# Designing a helical minibinder against NusB

The binder covered a patch of NusB where a tyrosine, an isoleucine and a leucine, all on helices, lay beside a phenylalanine-rich stretch running from a helix into a loop. Acidic residues lined the rim. The target was the transcription antitermination protein NusB from Fodinicurvataceae, and the 71-residue binder met it with helices 1 and 3.

Target sequence: MAEPAKHKDRKPRPGGGKRRAARLAAVQALYQIEIAGIDPDAVVLEFLQHRVNEEIDGHALGELDQALFAELVREVHARRGELDDMLSAVVDEAWSVERLDTLLRVLLRAGLYELAYKFEVPARAAIAEYVGIAHDFFFGKEPAMANGMLDRLARSLREEEFAE

Starting binder: MSKEEAAREAVELLEEALKNGGNLDPELKERIVELMRKLPEEDVMKIFKIVEMATPEGYKILREIVEELRK

All structures and outcomes here were computed, and none was verified by measurement. Each trial mutated the running best, initially the starting binder, and was compared with it.

## The aromatic patch and its surroundings

Trial 1 made I50A in helix 3, where binder Ile50 packed against target Tyr31, Leu103 and Phe137. With this mutation present, the binder's predicted hold loosened sharply, and it was discarded. No reliable bound arrangement emerged. Alanine's methyl group probably left too much empty space among these hydrophobic side chains.

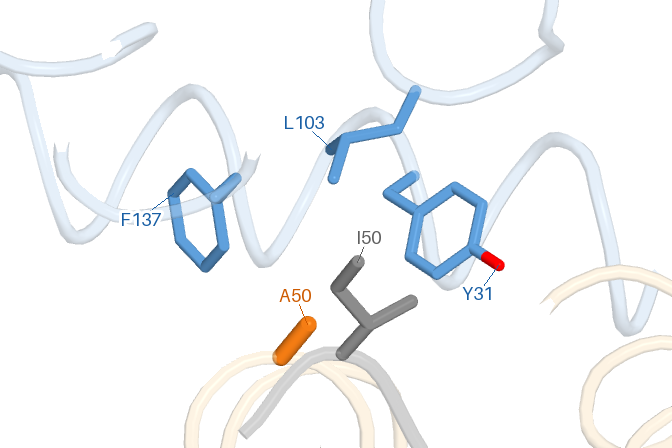
I50A beside target Tyr31, Leu103 and Phe137, with the old side chain in gray, the new one in orange and target residues in blue. Each close-up shows one of several predicted models, with close polar atoms joined by dashes; the discussion ignores those that don't recur across predictions.

Trial 2 combined E4K/I50V/E52A. Binder Glu4 grazed target Phe139 and Gly140, Ile50 sat in the hydrophobic patch, and Glu52 had no stable contact. The computed verdict was strongly destabilizing for binding, and the set was dropped. The binder could not be placed with confidence. Shortening Ile50 was a plausible cause, although this trial could not separate the mutations.

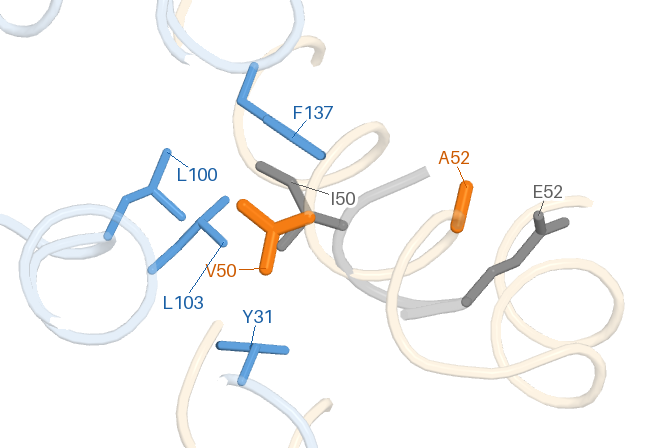
I50V and E52A with target Tyr31, Leu100, Leu103 and Phe137.

Trial 3 made K19R in helix 1, where binder Lys19 rested on target Ile35. According to the prediction, the binder was no better or worse at holding the target, so lysine stayed. Arginine also rested on Ile35, presumably because both side chains have a hydrocarbon stem that can cover it.

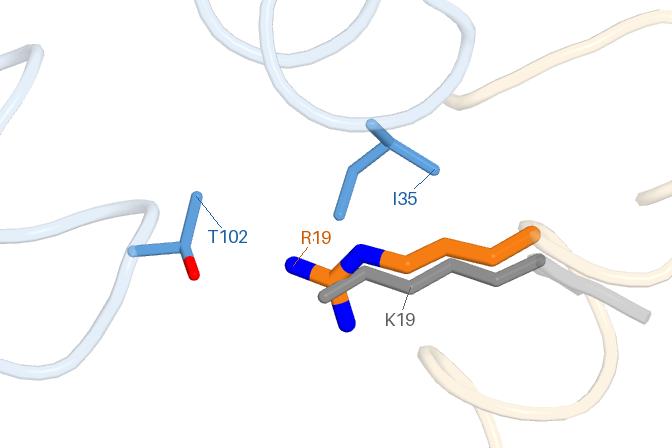
K19R with target Ile35 and Thr102.

Trial 4 made N23K at a binder loop position with no lasting target contact. The variant showed essentially unchanged predicted binding and was not kept. Lysine found no partner either, which probably explained why the added charge mattered little.

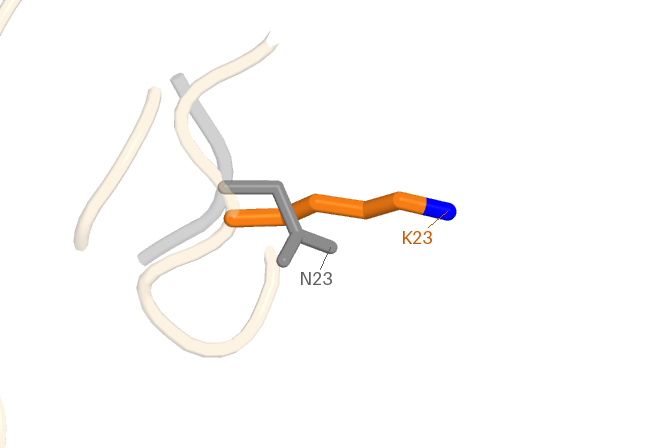
N23K, with no target residue near enough to draw.

## Around the target's Phe139 loop and along helix 3

Trial 5 combined A7V/K46I/A54I. Binder Ala7 touched target Phe139, and Ala54 touched target Tyr31. Binder Lys46 hydrogen-bonded to the backbone of target His135 while lying against Asp136, Phe137 and Phe139. Once these mutations were made, the modelled grip was far looser than that of the running best, and they were rejected. No dependable complex was predicted. Isoleucine cannot supply lysine's side-chain hydrogen bond, but the added bulk at the other positions could also have contributed.

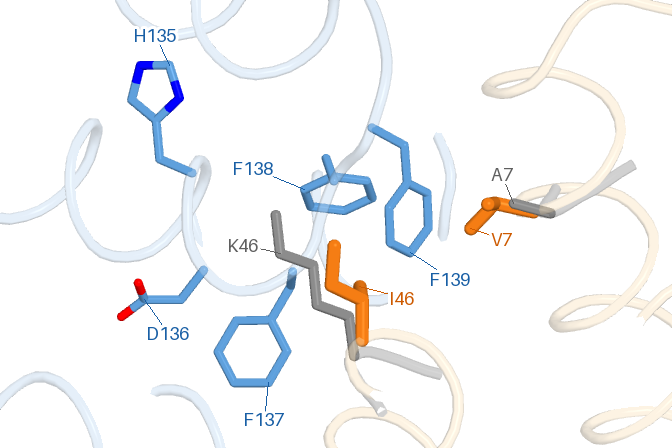
K46I and A7V laid onto the earlier design's pose, with target residues His135 through Phe139.

Trial 6 made E4D in helix 1, where binder Glu4 only brushed target Phe139 and Gly140. Predicted affinity was preserved, and the running best stood. The shorter aspartate made no regular contact, suggesting that the original touch was worth little.

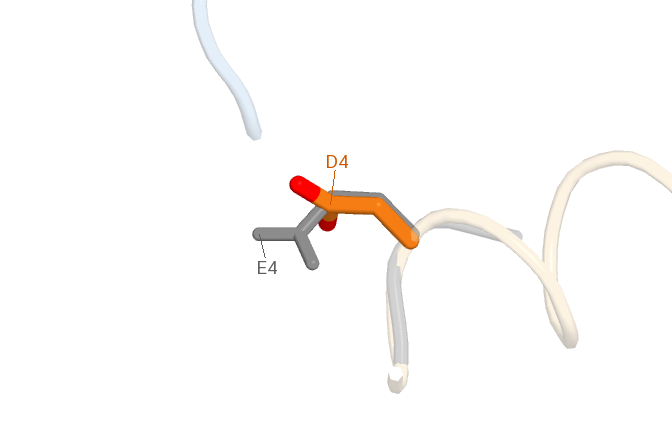
E4D, with the old binder laid onto the new pose and no target residue near enough to draw.

Trial 7 combined D43H/M53A/T55G. Binder Asp43 lay against target Phe139, and the loop residue Thr55 skimmed target Ala36. Binder Met53 packed on target Gln28, Tyr31 and Phe137, with a backbone hydrogen bond to Gln32. With these mutations present, the predicted hold tightened, and the variant became the running best.

His43 still met Phe139, and Gly55 lightly touched Gln32. Ala53 kept Gln28 and Tyr31 but lost Phe137 and the hydrogen bond. A histidine ring may have suited the phenylalanine better than a carboxylate did, and glycine may have relaxed the loop, but no mutation could be credited individually.

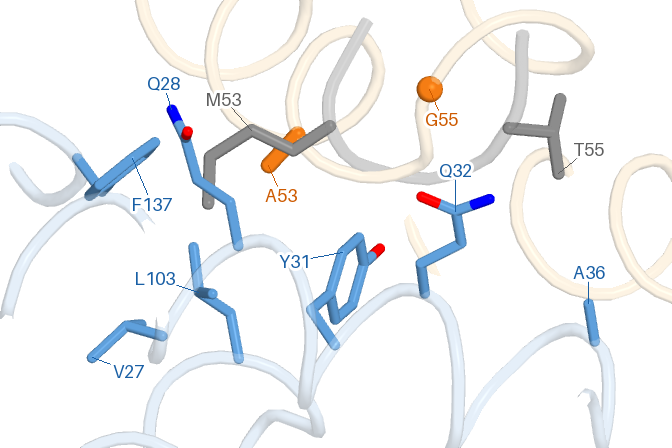
M53A and T55G with target residues including Gln28, Tyr31, Gln32, Ala36 and Phe137.

Trial 8 combined E15D/H43K/K46R. Binder Glu15 hydrogen-bonded to target Tyr31 and Thr102 and packed on Tyr31 and Ile35. Binder His43 touched target Phe139, while Lys46 bonded to the target backbone at His135 and Phe138 and lay along Phe137 to Phe139. The set was computed to be severely destabilizing for binding and was discarded. No convincing pose was found. E15D and K46R preserve charge but change reach and shape, which may have spoiled the hydrogen bonds. Losing the histidine ring was another possible cause.

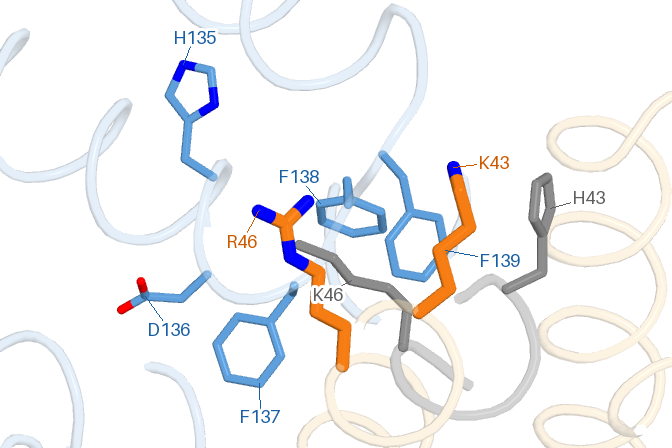
K46R and H43K with target residues His135 through Phe139.

## The edges of the interface and the binder's body

Trial 9 made E12R in helix 1. Binder Glu12 had no persistent contact in the running best, though in the starting design it had been near the like-charged target Asp101. According to the prediction, the mutation made the binder better at holding the target, and it was carried forward. Arg12 made no persistent contact itself, but binder Arg8 gained a salt bridge with target Glu142. The charge reversal may have suited the acidic rim, or freed Arg8 from pairing with Glu12 a helical turn away.

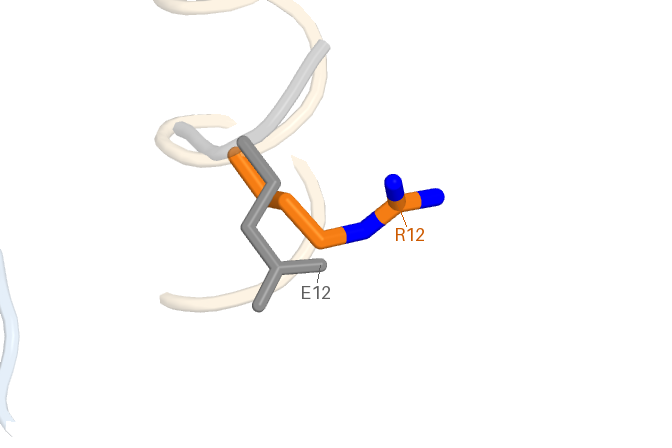
E12R, with no target residue near enough to draw.

Trial 10 repeated K19R on the new running best, where binder Lys19 still leaned on target Ile35. The variant showed about the same predicted binding, and lysine was retained. Arginine again kept the Ile35 contact, so the type of basic tip seemed unimportant.

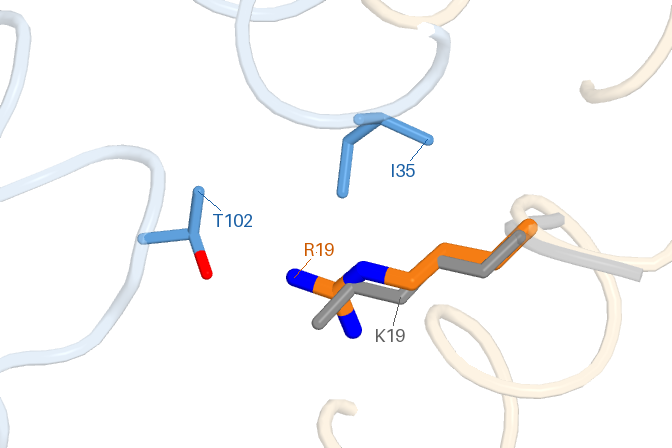
K19R with target Ile35 and Thr102.

Trial 11 made E42V in helix 3, where binder Glu42 packed against target Phe139. Once it was made, the binder was expected to grip more loosely than the running best, and the mutation was dropped. The binder adopted a different pose, with Val42 against target Phe137. Valine is shorter and less favorable in a helix, and either might have mattered, though the shift made a local explanation uncertain.

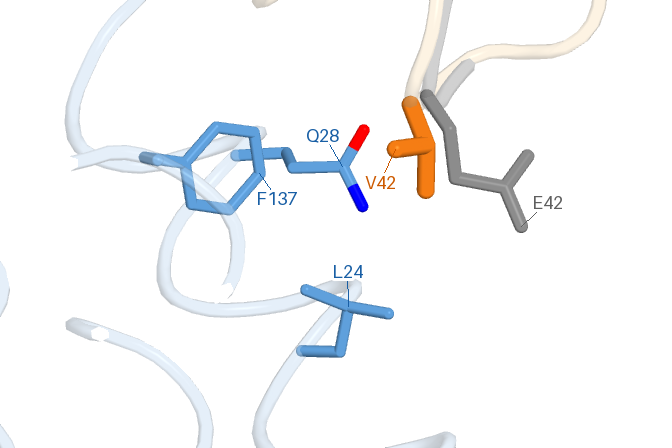
E42V, with the old binder laid onto the new pose, beside target Leu24, Gln28 and Phe137.

Trial 12 made L62V in helix 4, where binder Leu62 had no steady contact with the target. Predicted affinity climbed, and this variant became the running best. Val62 also stayed off the target, while binder Lys49 gained packing against target Asp136. A small adjustment within the binder was possible, but the contacts did not clearly explain the gain.

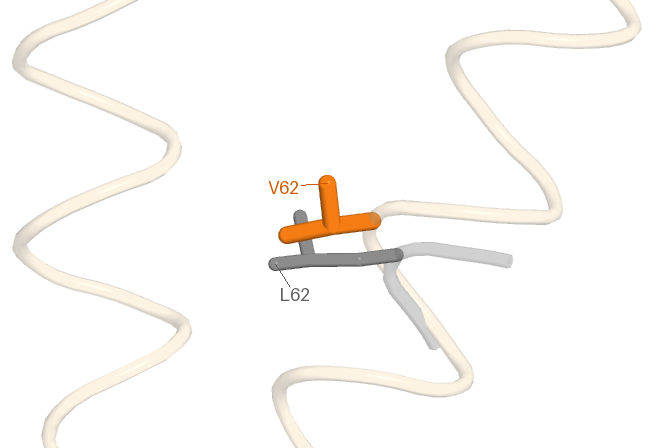
L62V, with no target residue near enough to draw.

## The face over target Tyr31 and Phe137

Trial 13 combined E15L/K49F/A54Q. Binder Glu15 bonded to target Tyr31 and Thr102 and packed on Tyr31 and Ile35. Binder Lys49 lay against target Asp136 and Phe137, and Ala54 against Tyr31. With these mutations present, the predicted hold loosened greatly, and none was kept. The variant had no trustworthy pose. Leucine could not make Glu15's hydrogen bonds, and phenylalanine removed a positive charge beside Asp136, but the share of each mutation remained unknown.

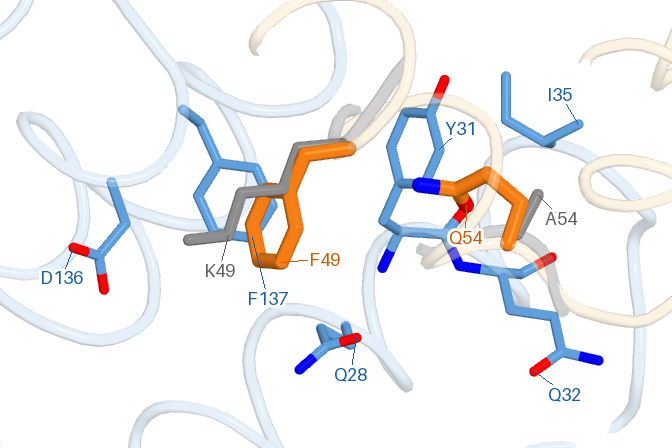
K49F and A54Q laid onto the earlier design's pose, with target residues including Tyr31, Gln32, Asp136 and Phe137.

Trial 14 made A54L alone, enlarging the binder alanine that touched target Tyr31. The computed verdict was neutral for binding, so alanine stayed. Leu54 reached target Tyr31, Gln32 and Ile35, and binder Ala53 gained a backbone hydrogen bond to Gln32. However, binder Glu15 lost its bond to target Thr102, Leu18 lost target Ile35, and Ile50 lost target Phe138. The gains and losses apparently cancelled, and bulk alone at position 54 now seemed an unlikely explanation for trials 5 and 13.

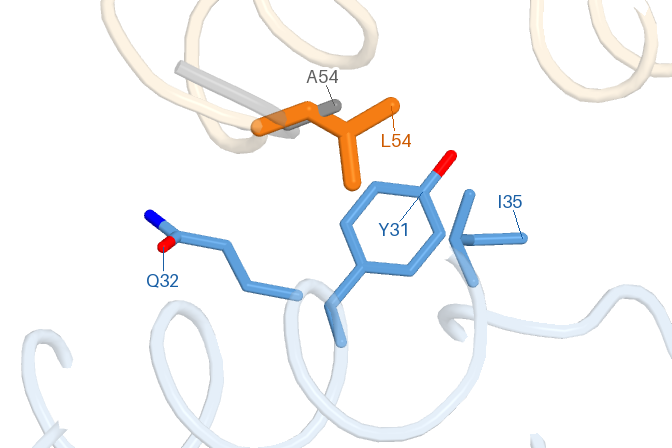
A54L with target Tyr31, Gln32 and Ile35.

Trial 15 made I50V alone. Binder Ile50 packed on target Tyr31, Leu103, Phe137 and Phe138. According to the prediction, the mutation made the binder worse at holding the target, and it was rejected. Val50 kept Leu103 and Phe137 but missed Tyr31 and Phe138. Binder Arg8 also lost its packing on target Asp101, and Glu42 its packing on target Phe139. Together with the larger loss from I50A, this suggested that the patch needed isoleucine's full length.

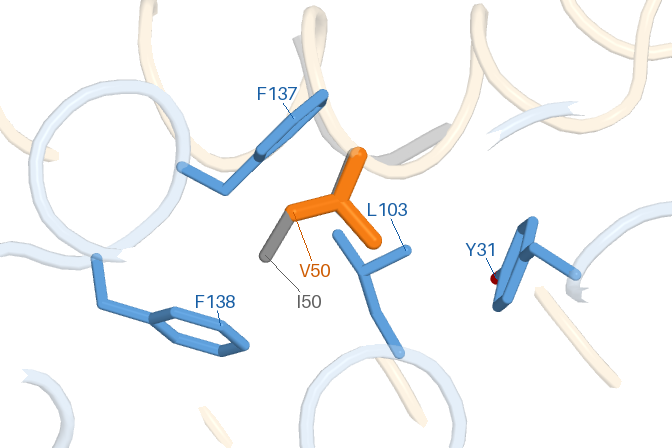
I50V with target Tyr31, Leu103, Phe137 and Phe138.

Trial 16 made A53W, where binder Ala53 touched target Gln28 and Tyr31. The variant showed improved predicted binding and became the running best. Trp53 kept those partners, extended to target Leu24, Val27, Leu103 and Phe137, and made a backbone hydrogen bond to Gln32. Binder Lys49 lost target Asp136, and Ala54 lost Tyr31. The broad indole ring probably repaid those losses by covering hydrophobic surface, some of which even the original methionine had not reached.

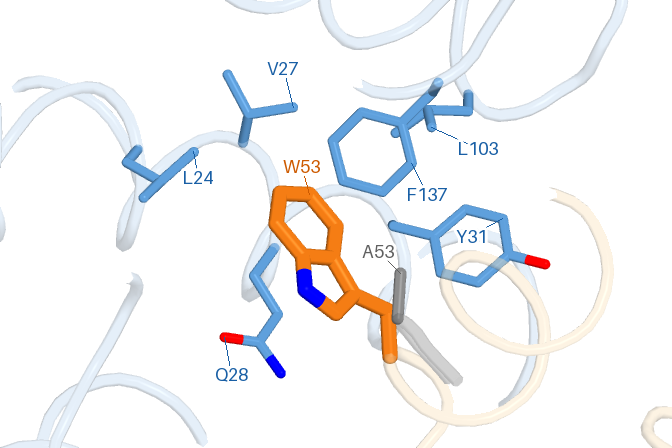
A53W with target Leu24, Val27, Gln28, Tyr31, Leu103 and Phe137.

Trial 17 made K46L. Binder Lys46 hydrogen-bonded to the backbone of target His135 and packed along Asp136, Phe137 and Phe139. Once the mutation was made, the modelled grip was far looser than that of the running best, so lysine stayed. The pose changed, placing Leu46 against target Gln28, Tyr31 and Leu103. Lysine's long stem and hydrogen-bonding tip probably held helix 3 in register, an inference consistent with the mixed variants that carried isoleucine or arginine here.

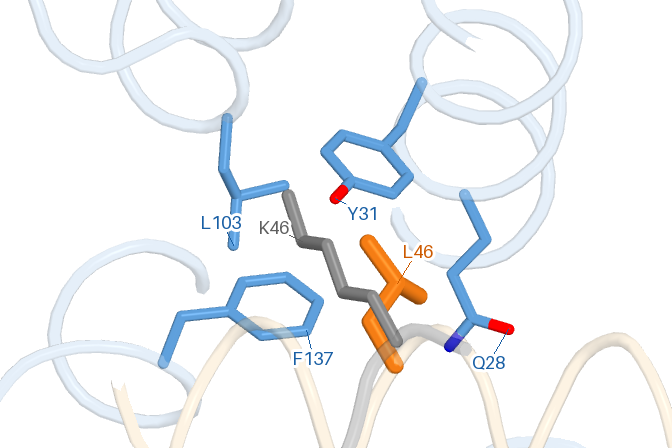
K46L, with the old binder laid onto the new pose, beside target Gln28, Tyr31, Leu103 and Phe137.

## The complete interface

The best design overall came from trial 16 and carried E12R/D43H/M53W/T55G/L62V relative to the start. Its interface was modelled with confidence, and its predicted binding was far better than the starting binder's.

Final binder: MSKEEAAREAVRLLEEALKNGGNLDPELKERIVELMRKLPEEHVMKIFKIVEWAGPEGYKIVREIVEELRK

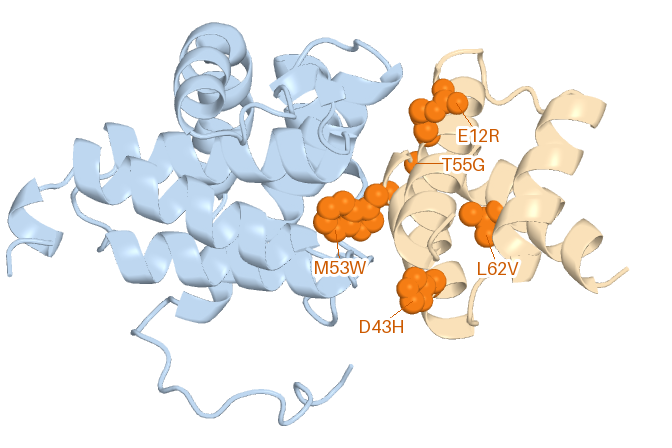
The whole final complex, with the target in pale blue, the binder in pale orange and side chains that differ from the start as orange spheres.

## What the target wants from a binder

The predictions favored a hydrophobic center on helix 3: isoleucine at binder position 50 against target Tyr31, Leu103 and Phe137, and tryptophan at 53 extending toward Leu24 and Val27. Beside these, they favored lysine at 46, lying along the target's phenylalanines and bonding to the His135 backbone. Binder Glu42 and His43 covered target Phe139, and Lys49 covered Phe137, although only Glu42 was tested alone.

On helix 1, the favored design kept Glu15 bonded to target Tyr31 and Thr102, though that glutamate was only ever replaced alongside other mutations. Binder Leu18 and Lys19 covered target Ile35, with arginine serving equally at 19. Near the acidic rim, the predictions favored arginine over glutamate at binder position 12, accompanied by a salt bridge from Arg8 to target Glu142. They also favored valine at 62, away from the interface, for unclear reasons.

The changes to avoid, on these predictions, were shrinking binder Ile50, replacing Lys46 with a purely hydrophobic side chain, and putting valine at 42. The single substitutions tried at binder positions 4, 23 and 54 offered no predicted advantage.